The target is a DUF222 domain-containing protein from Cellulomonas, possibly a single domain of it. Its site is a mostly helical surface, and the binder is an antibody Fv.

Target sequence: MTLVDQHHRVDPQVEARVRREVAGATWFQLAAATSRAHHEVDEARRGRDDDVLLRAVDRHTVLERVLAEATEQLHAPR

Starting Fv: VH: QVQLVQSGAEVKKPGSSVKVSCKASGYTKIPYLDHWVRQAPGQGLEWIGVILAYKGKTAYNQKFKGRATITADKSTSTAYMELSSLRSEDTAVYYCAREELADTEDEVDIIVWGQGTLVTVSS VL: QIQLTQSPSSLSASVGDRVTITCSASSSTNDFYWYQQKPGKAPKAWIYKISILASGVPSRFSGSGSGTDYTLTISSLQPEDFATYYCQQKSGSTATFGGGTKVEIK

Predicted starting complex, target first:
Amino acid sequence: MTLVDQHHRVDPQVEARVRREVAGATWFQLAAATSRAHHEVDEARRGRDDDVLLRAVDRHTVLERVLAEATEQLHAPR
Amino acid sequence: QVQLVQSGAEVKKPGSSVKVSCKASGYTKIPYLDHWVRQAPGQGLEWIGVILAYKGKTAYNQKFKGRATITADKSTSTAYMELSSLRSEDTAVYYCAREELADTEDEVDIIVWGQGTLVTVSS
Amino acid sequence: QIQLTQSPSSLSASVGDRVTITCSASSSTNDFYWYQQKPGKAPKAWIYKISILASGVPSRFSGSGSGTDYTLTISSLQPEDFATYYCQQKSGSTATFGGGTKVEIK
């Protein structure tokens, strides 16, 4: 297990920054951003720098949360 | 370049359901969105919804909420669209379109369309 | 929900003509695209993000616009350009298409 696999708490400063960056984003923009963050995690994993990987994983985790929140609102009863 | 191959034409009775498939062959860039769009005879294009296949997240045209269900099987690179409670006005060619997501914000996505699936709902 | 109104719905033009198709949105939109469709065929992505031509699209095509008003222009119409053109926008969680503009030979 890597350090990143054992530590799932997202850095609060990363979460705040990411949420500001995507404030007002459309569902499509959130999907694209989440997908790019997934790609960045894959790249960081190949680079073997744990700090780079941790920040990439945190960013991806936050974007997944925001996308899930946006998707859940779309499926809520009116 | 990816090619999208859709399932064959269907003839359905009112009140039934149809499930159309869209399978990618060849190389496709991951991640991607799979859109579903329909076109009634002699009419324009109507967006039904989309799935981010990687995570299974969907968004729908409000007109189709409750009737349309979009799913994906990323292991086979296949998307599905099911439309329930069919009516004669649902007669249309149904298209899938794959949007291969760009690696950076300053690049454009690549969009490829399937050949279309005619669904005929006899009144 | 944003509605797109294309104008004209159809037009007849001669080879060599300059053709302009407009698409008006009911409110500002975030992303904007054009598609070309020939009879019996699936649509093709034609112009991405307002003004970026898809691969293989001839330079006689251009796109412009902002806010609510968008145009597709063909500077010198060619025989292979006779088709129906659709605008599309993405905003919120919805994508919508305009009603289409059929370009026919005169």

All structures and changes in binding here are predictions, not measurements. Numbering is sequential along each chain. Binder residues are labelled heavy or light, and unlabelled residues belong to the target. Each mutant is made from the baseline, the best design so far, and compared with it.

## Mutant 1

Predicted consequence of heavy A102V with light G92S: weakened binding. Light G92 makes a backbone-to-backbone hydrogen bond with target W27, whereas serine only grazes T26 and F28. Heavy V102 gives up alanine's marginal contact with R36. The lost hydrogen bond is a plausible cost, though neither mutation is isolated.

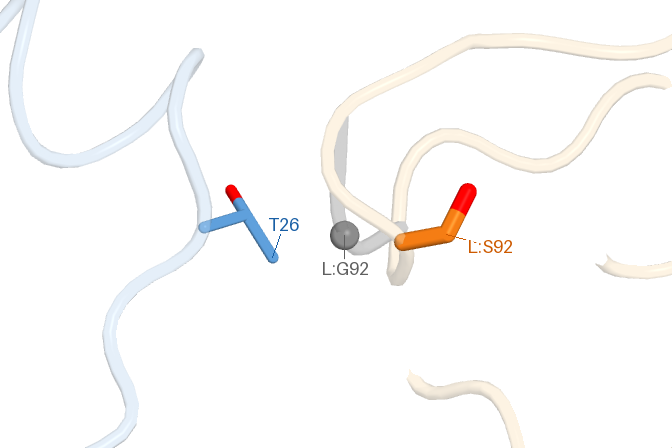
Light G92S beside target T26, with the old side chain gray, the new one orange and the target blue. Only one of the repeated predictions is pictured each time, with dashes for its possible hydrogen bonds; the text goes by what most predictions agree on, which may be fewer bonds.

## Mutant 2

Following heavy K57L and T104E, the modelled complex is about equally stable. Leucine in CDR-H2 keeps lysine's packing against target L67 and T71 but drops A68. Heavy E104, like the threonine, only brushes R36 and forms no salt bridge. The baseline stands.

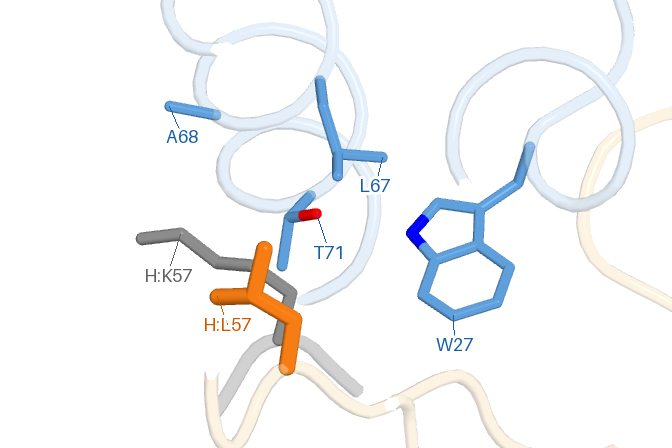
Heavy K57L with target W27, L67, A68 and T71.

## Mutant 3

It seems that heavy V50M, placed in the baseline, is highly unfavorable to predicted binding. This CDR-H2 valine rests against target W27 and F28, and with methionine no reliable pose emerges. The space beside these rings probably suits a compact side chain better than a long one.

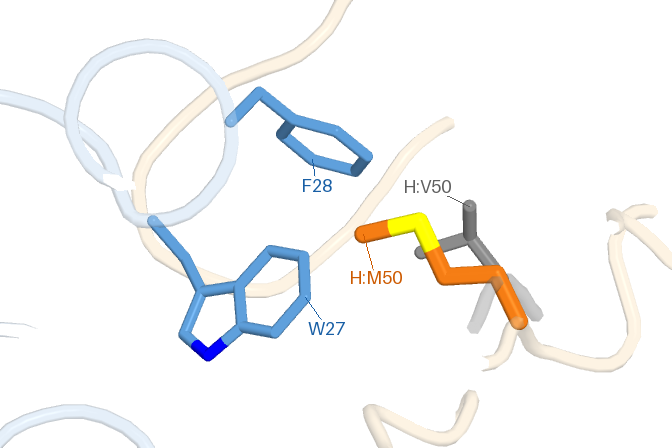
Heavy V50M with target W27 and F28.

## Mutant 4

Next come heavy L33R and light S93N. This binder is predicted to bind far more weakly than the baseline. Heavy L33 originally lies against target W27, and light S93 against W27 and L74. The mutant's placement is too uncertain to assign contacts. Larger charged or polar groups may fit this hydrophobic patch poorly, but either mutation could be responsible.

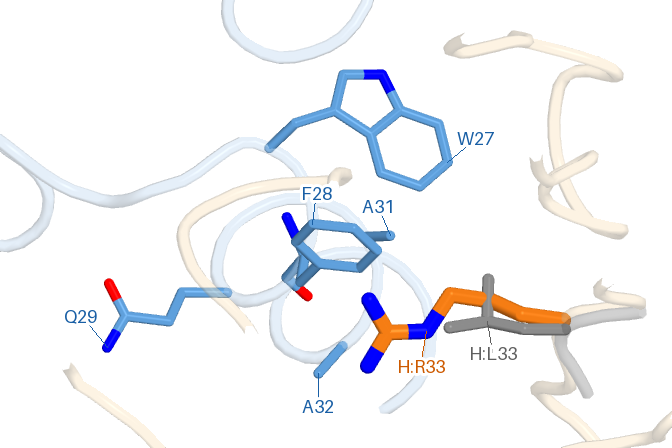
Heavy L33R, laid onto the earlier design's pose, with target W27, F28, Q29, A31 and A32.

## Mutant 5

The binder with light K90V and S93I is expected to bind much less avidly than the baseline. In CDR-L3, light K90 normally leans on target F28, and light S93 on W27 and L74. The mutant has no dependable pose, so added hydrophobicity alone appears insufficient here. Side-chain shape may matter more.

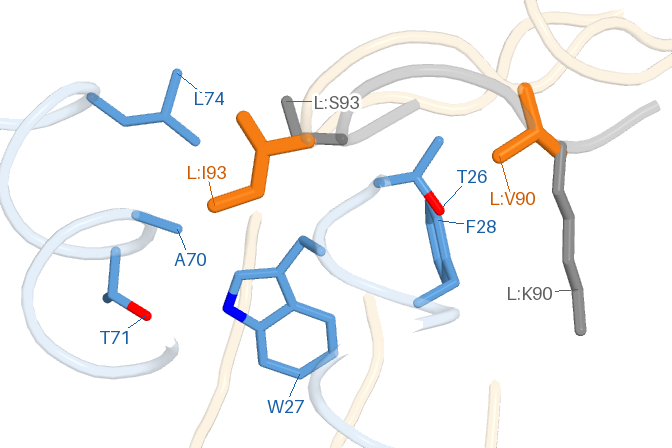
Light S93I and K90V with target T26, W27, F28, A70, T71 and L74.

## Mutant 6

Per the calculation, heavy P31F with light G92F appears to boost binding. In CDR-H1, phenylalanine keeps proline's contact with target S35 and also reaches H38. Light F92 retains the backbone hydrogen bond to W27. Extra packing against the histidine is a plausible benefit, though the credit cannot be divided. Both mutations enter the baseline.

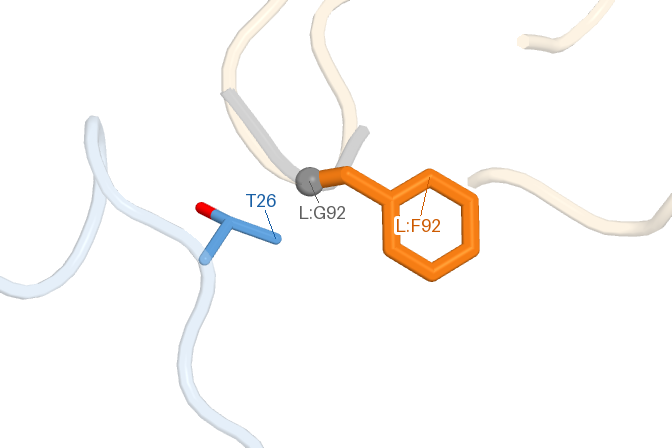
Light G92F beside target T26.

## Mutant 7

Predicted consequence of heavy F31D with light S93I: weakened binding. Aspartate still contacts target S35 and H38 and hydrogen-bonds to both, while light I93 stays on L74. Heavy V50 gains F28 and heavy Y54 bonds to H60, but heavy K57 loses T71. The new bonds may not repay the cost of partly burying a charge, or the isoleucine may be the liability.

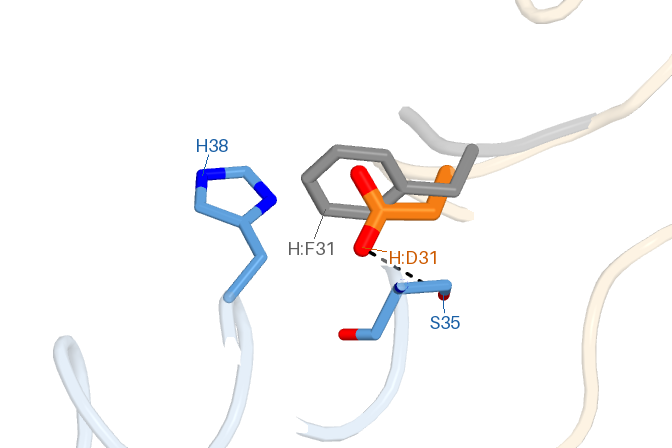
Heavy F31D with target S35 and H38.

## Mutant 8

Following heavy L33H and V50L, the modelled complex is far less stable. Heavy residue 33 leaves target W27 for A31 and A32 and hydrogen-bonds to S35. Heavy L50 keeps W27 and adds F28. Among wider shifts, heavy F31 loses S35, heavy Y60 loses H75 and heavy D103 loses H39. Together the mutations seem to disturb how the Fv sits around W27.

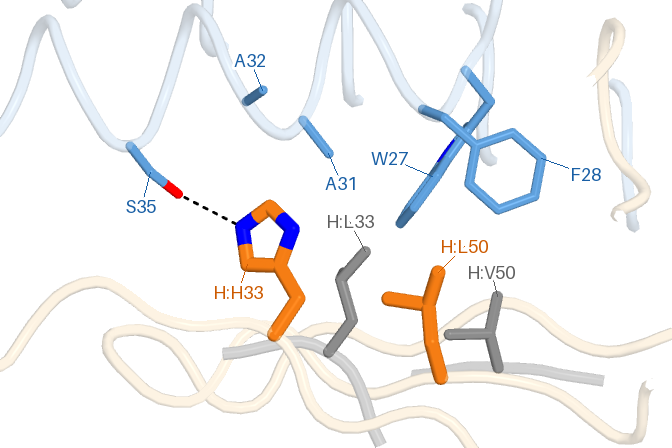
Heavy L33H and V50L with target W27, F28, A31, A32 and S35.

## Mutant 9

It seems that heavy T104S is inconsequential for predicted binding. Both threonine and serine only skim target R36, so the missing methyl group probably contributes little at this edge of CDR-H3. The baseline keeps threonine.

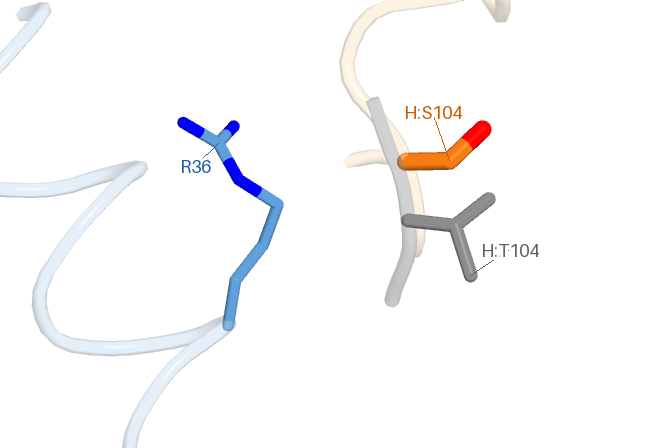
Heavy T104S beside target R36.

## Mutant 10

With light A95M, the binder is computed to bind about as strongly as the baseline. Methionine turns a glancing contact with target F28 into packing, and light N30 now meets T26. These added contacts bring no clear advantage, and the mutation is not kept.

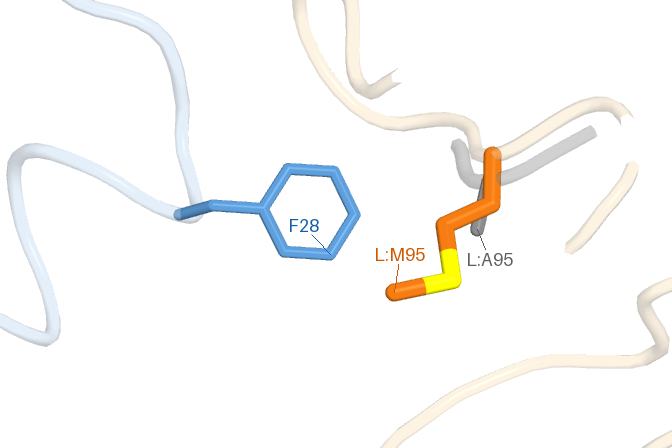
Light A95M beside target F28.

## Mutant 11

The binder with heavy L101A is expected to bind much less avidly than the baseline. This CDR-H3 leucine only grazes target A31 and S35, as alanine does A32 and S35, so local contacts do not explain the drop. Farther away, heavy K57 loses L67 and A68, and heavy Y60 loses H75. Leucine's bulk may help hold the Fv in position.

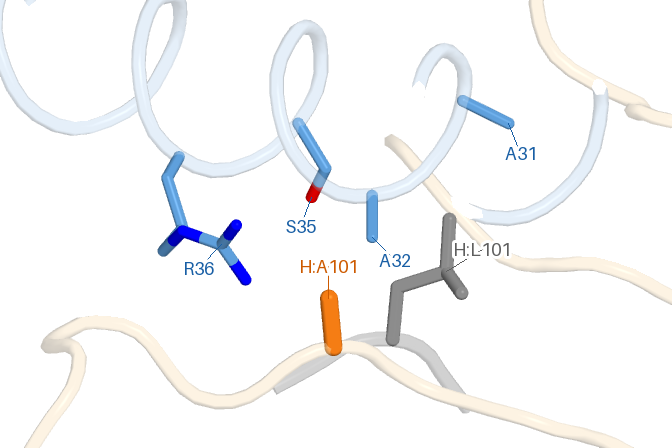
Heavy L101A with target A31, A32, S35 and R36.

## Mutant 12

Per the calculation, heavy K55H with heavy D103Q appears neutral. Histidine gives up the salt bridge to target E64 but still packs there and adds T34. Glutamine preserves the contact with H39, which heavy F31 now also reaches. New packing may offset the lost charge pair. Neither mutation is kept.

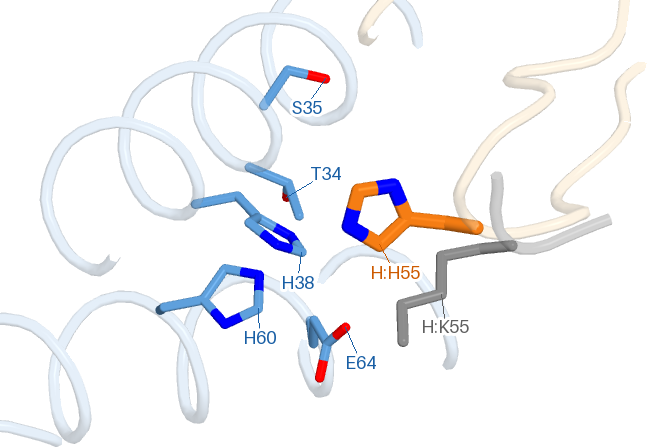
Heavy K55H with target T34, S35, H38, H60 and E64.

## Mutant 13

Predicted consequence of heavy K55Y: strengthened binding. Like histidine, tyrosine forgoes the salt bridge and lies against target T34 and E64, but it also hydrogen-bonds to H60. A larger ring tipped with a hydroxyl seems to span these helical residues better than lysine or histidine. Heavy Y55 joins the baseline.

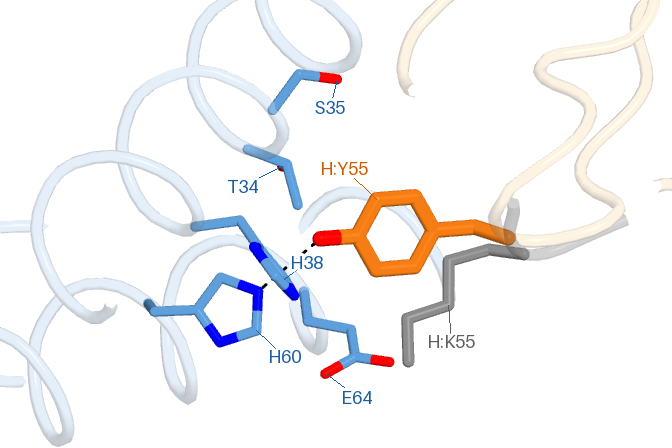
Heavy K55Y with target T34, S35, H38, H60 and E64.

## Mutant 14

Following heavy K57L and light S91A, the modelled complex is more stable. Leucine again holds target L67 and T71 without A68, and light A91 remains as peripheral to T26 and F28 as serine. Heavy L33 and V50 gain F28 and heavy L52 gains W27, while heavy Y54 loses H38.

Closer packing around the aromatic pair may explain the gain. Heavy K57L is also part of the neutral mutant 2, so the difference could lie in its partner mutation or the changed background. Both mutations carry forward.

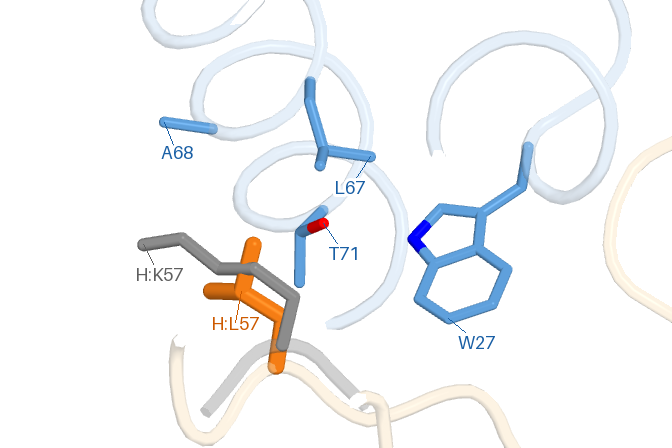
Heavy K57L with target W27, L67, A68 and T71.

## Mutant 15

It seems that heavy F31L and light K90Y together are inconsequential for predicted binding. Leucine covers target S35 and H38 as phenylalanine does, and tyrosine replaces lysine against F28. Heavy L101 takes over A31 from heavy L52, and new hydrogen bonds link heavy A102 to S35 and light D31 to Q29. Preserved packing probably accounts for the tie, and the baseline stands.

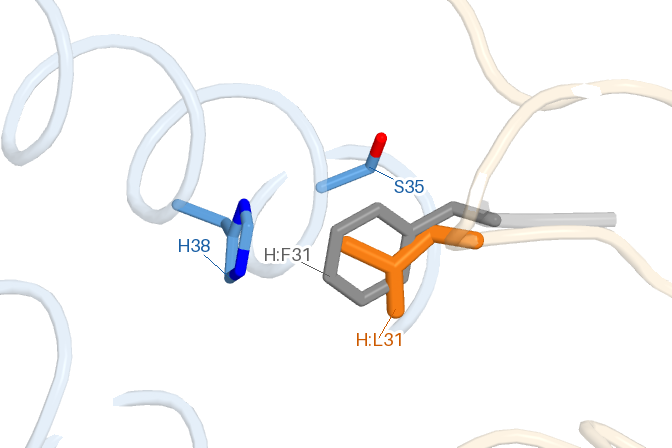
Heavy F31L with target S35 and H38.

## Mutant 16

With heavy F31Y and light T29K, the binder is computed to bind about as strongly as the baseline. Tyrosine keeps target S35 and H38, adds T34 and hydrogen-bonds to H60. Light residue 29 goes from brushing Q29 to a backbone hydrogen bond with it. The contacts do not explain the lack of gain, and neither mutation is kept.

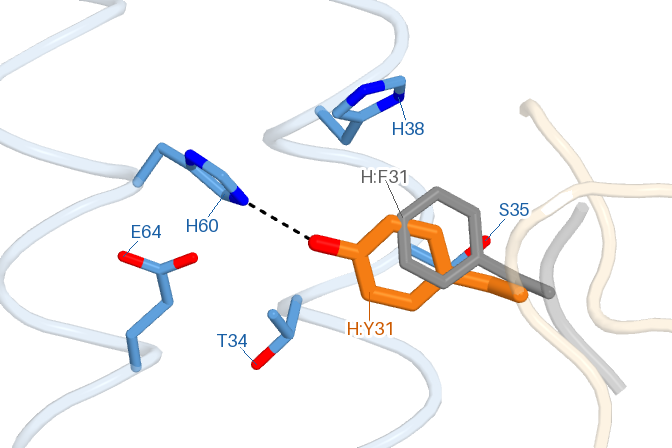
Heavy F31Y with target T34, S35, H38, H60 and E64.

## The best design

Mutant 14 ranks highest and is predicted to bind far better than the start, with a confidently modelled interface. It carries heavy P31F, K55Y and K57L, and light S91A and G92F.

Final Fv: VH: QVQLVQSGAEVKKPGSSVKVSCKASGYTKIFYLDHWVRQAPGQGLEWIGVILAYYGLTAYNQKFKGRATITADKSTSTAYMELSSLRSEDTAVYYCAREELADTEDEVDIIVWGQGTLVTVSS VL: QIQLTQSPSSLSASVGDRVTITCSASSSTNDFYWYQQKPGKAPKAWIYKISILASGVPSRFSGSGSGTDYTLTISSLQPEDFATYYCQQKAFSTATFGGGTKVEIK

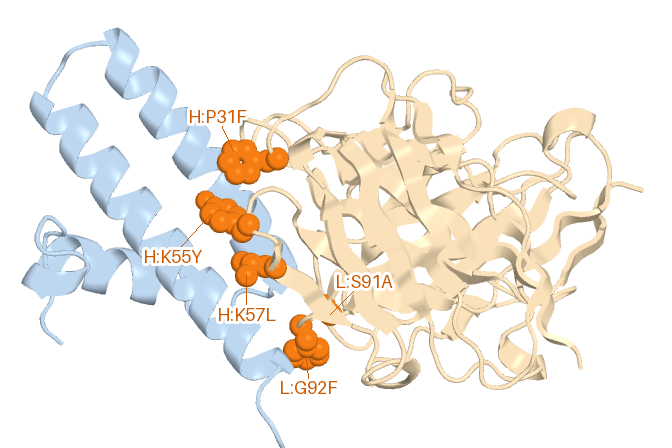
The final complex, with the target pale blue, the binder pale orange and side chains that differ from the start as orange spheres.

## What the target wants

The predictions favor a close hydrophobic fit around target W27 and F28, supplied by heavy L33, W47, V50, L52 and A59. Light K90 flanks F28, the backbone of light F92 bonds to W27, and the small light S93 meets L74.

Along the helices, they favor tyrosine at heavy 55 for T34, H60 and E64, the only gain traced to a single mutation. Heavy 31 accepts phenylalanine, leucine or tyrosine over S35 and H38, and leucine suits heavy 57 against L67 and T71. Heavy T58 and Y60 hold H75, while heavy E105 pairs with R36.

The predictions argue against methionine at heavy 50 and against shrinking heavy L101 to alanine. From paired mutations only, they also disfavor polar or charged residues at heavy 33, aspartate at heavy 31, larger residues at light 93, and losing the backbone bond at light 92.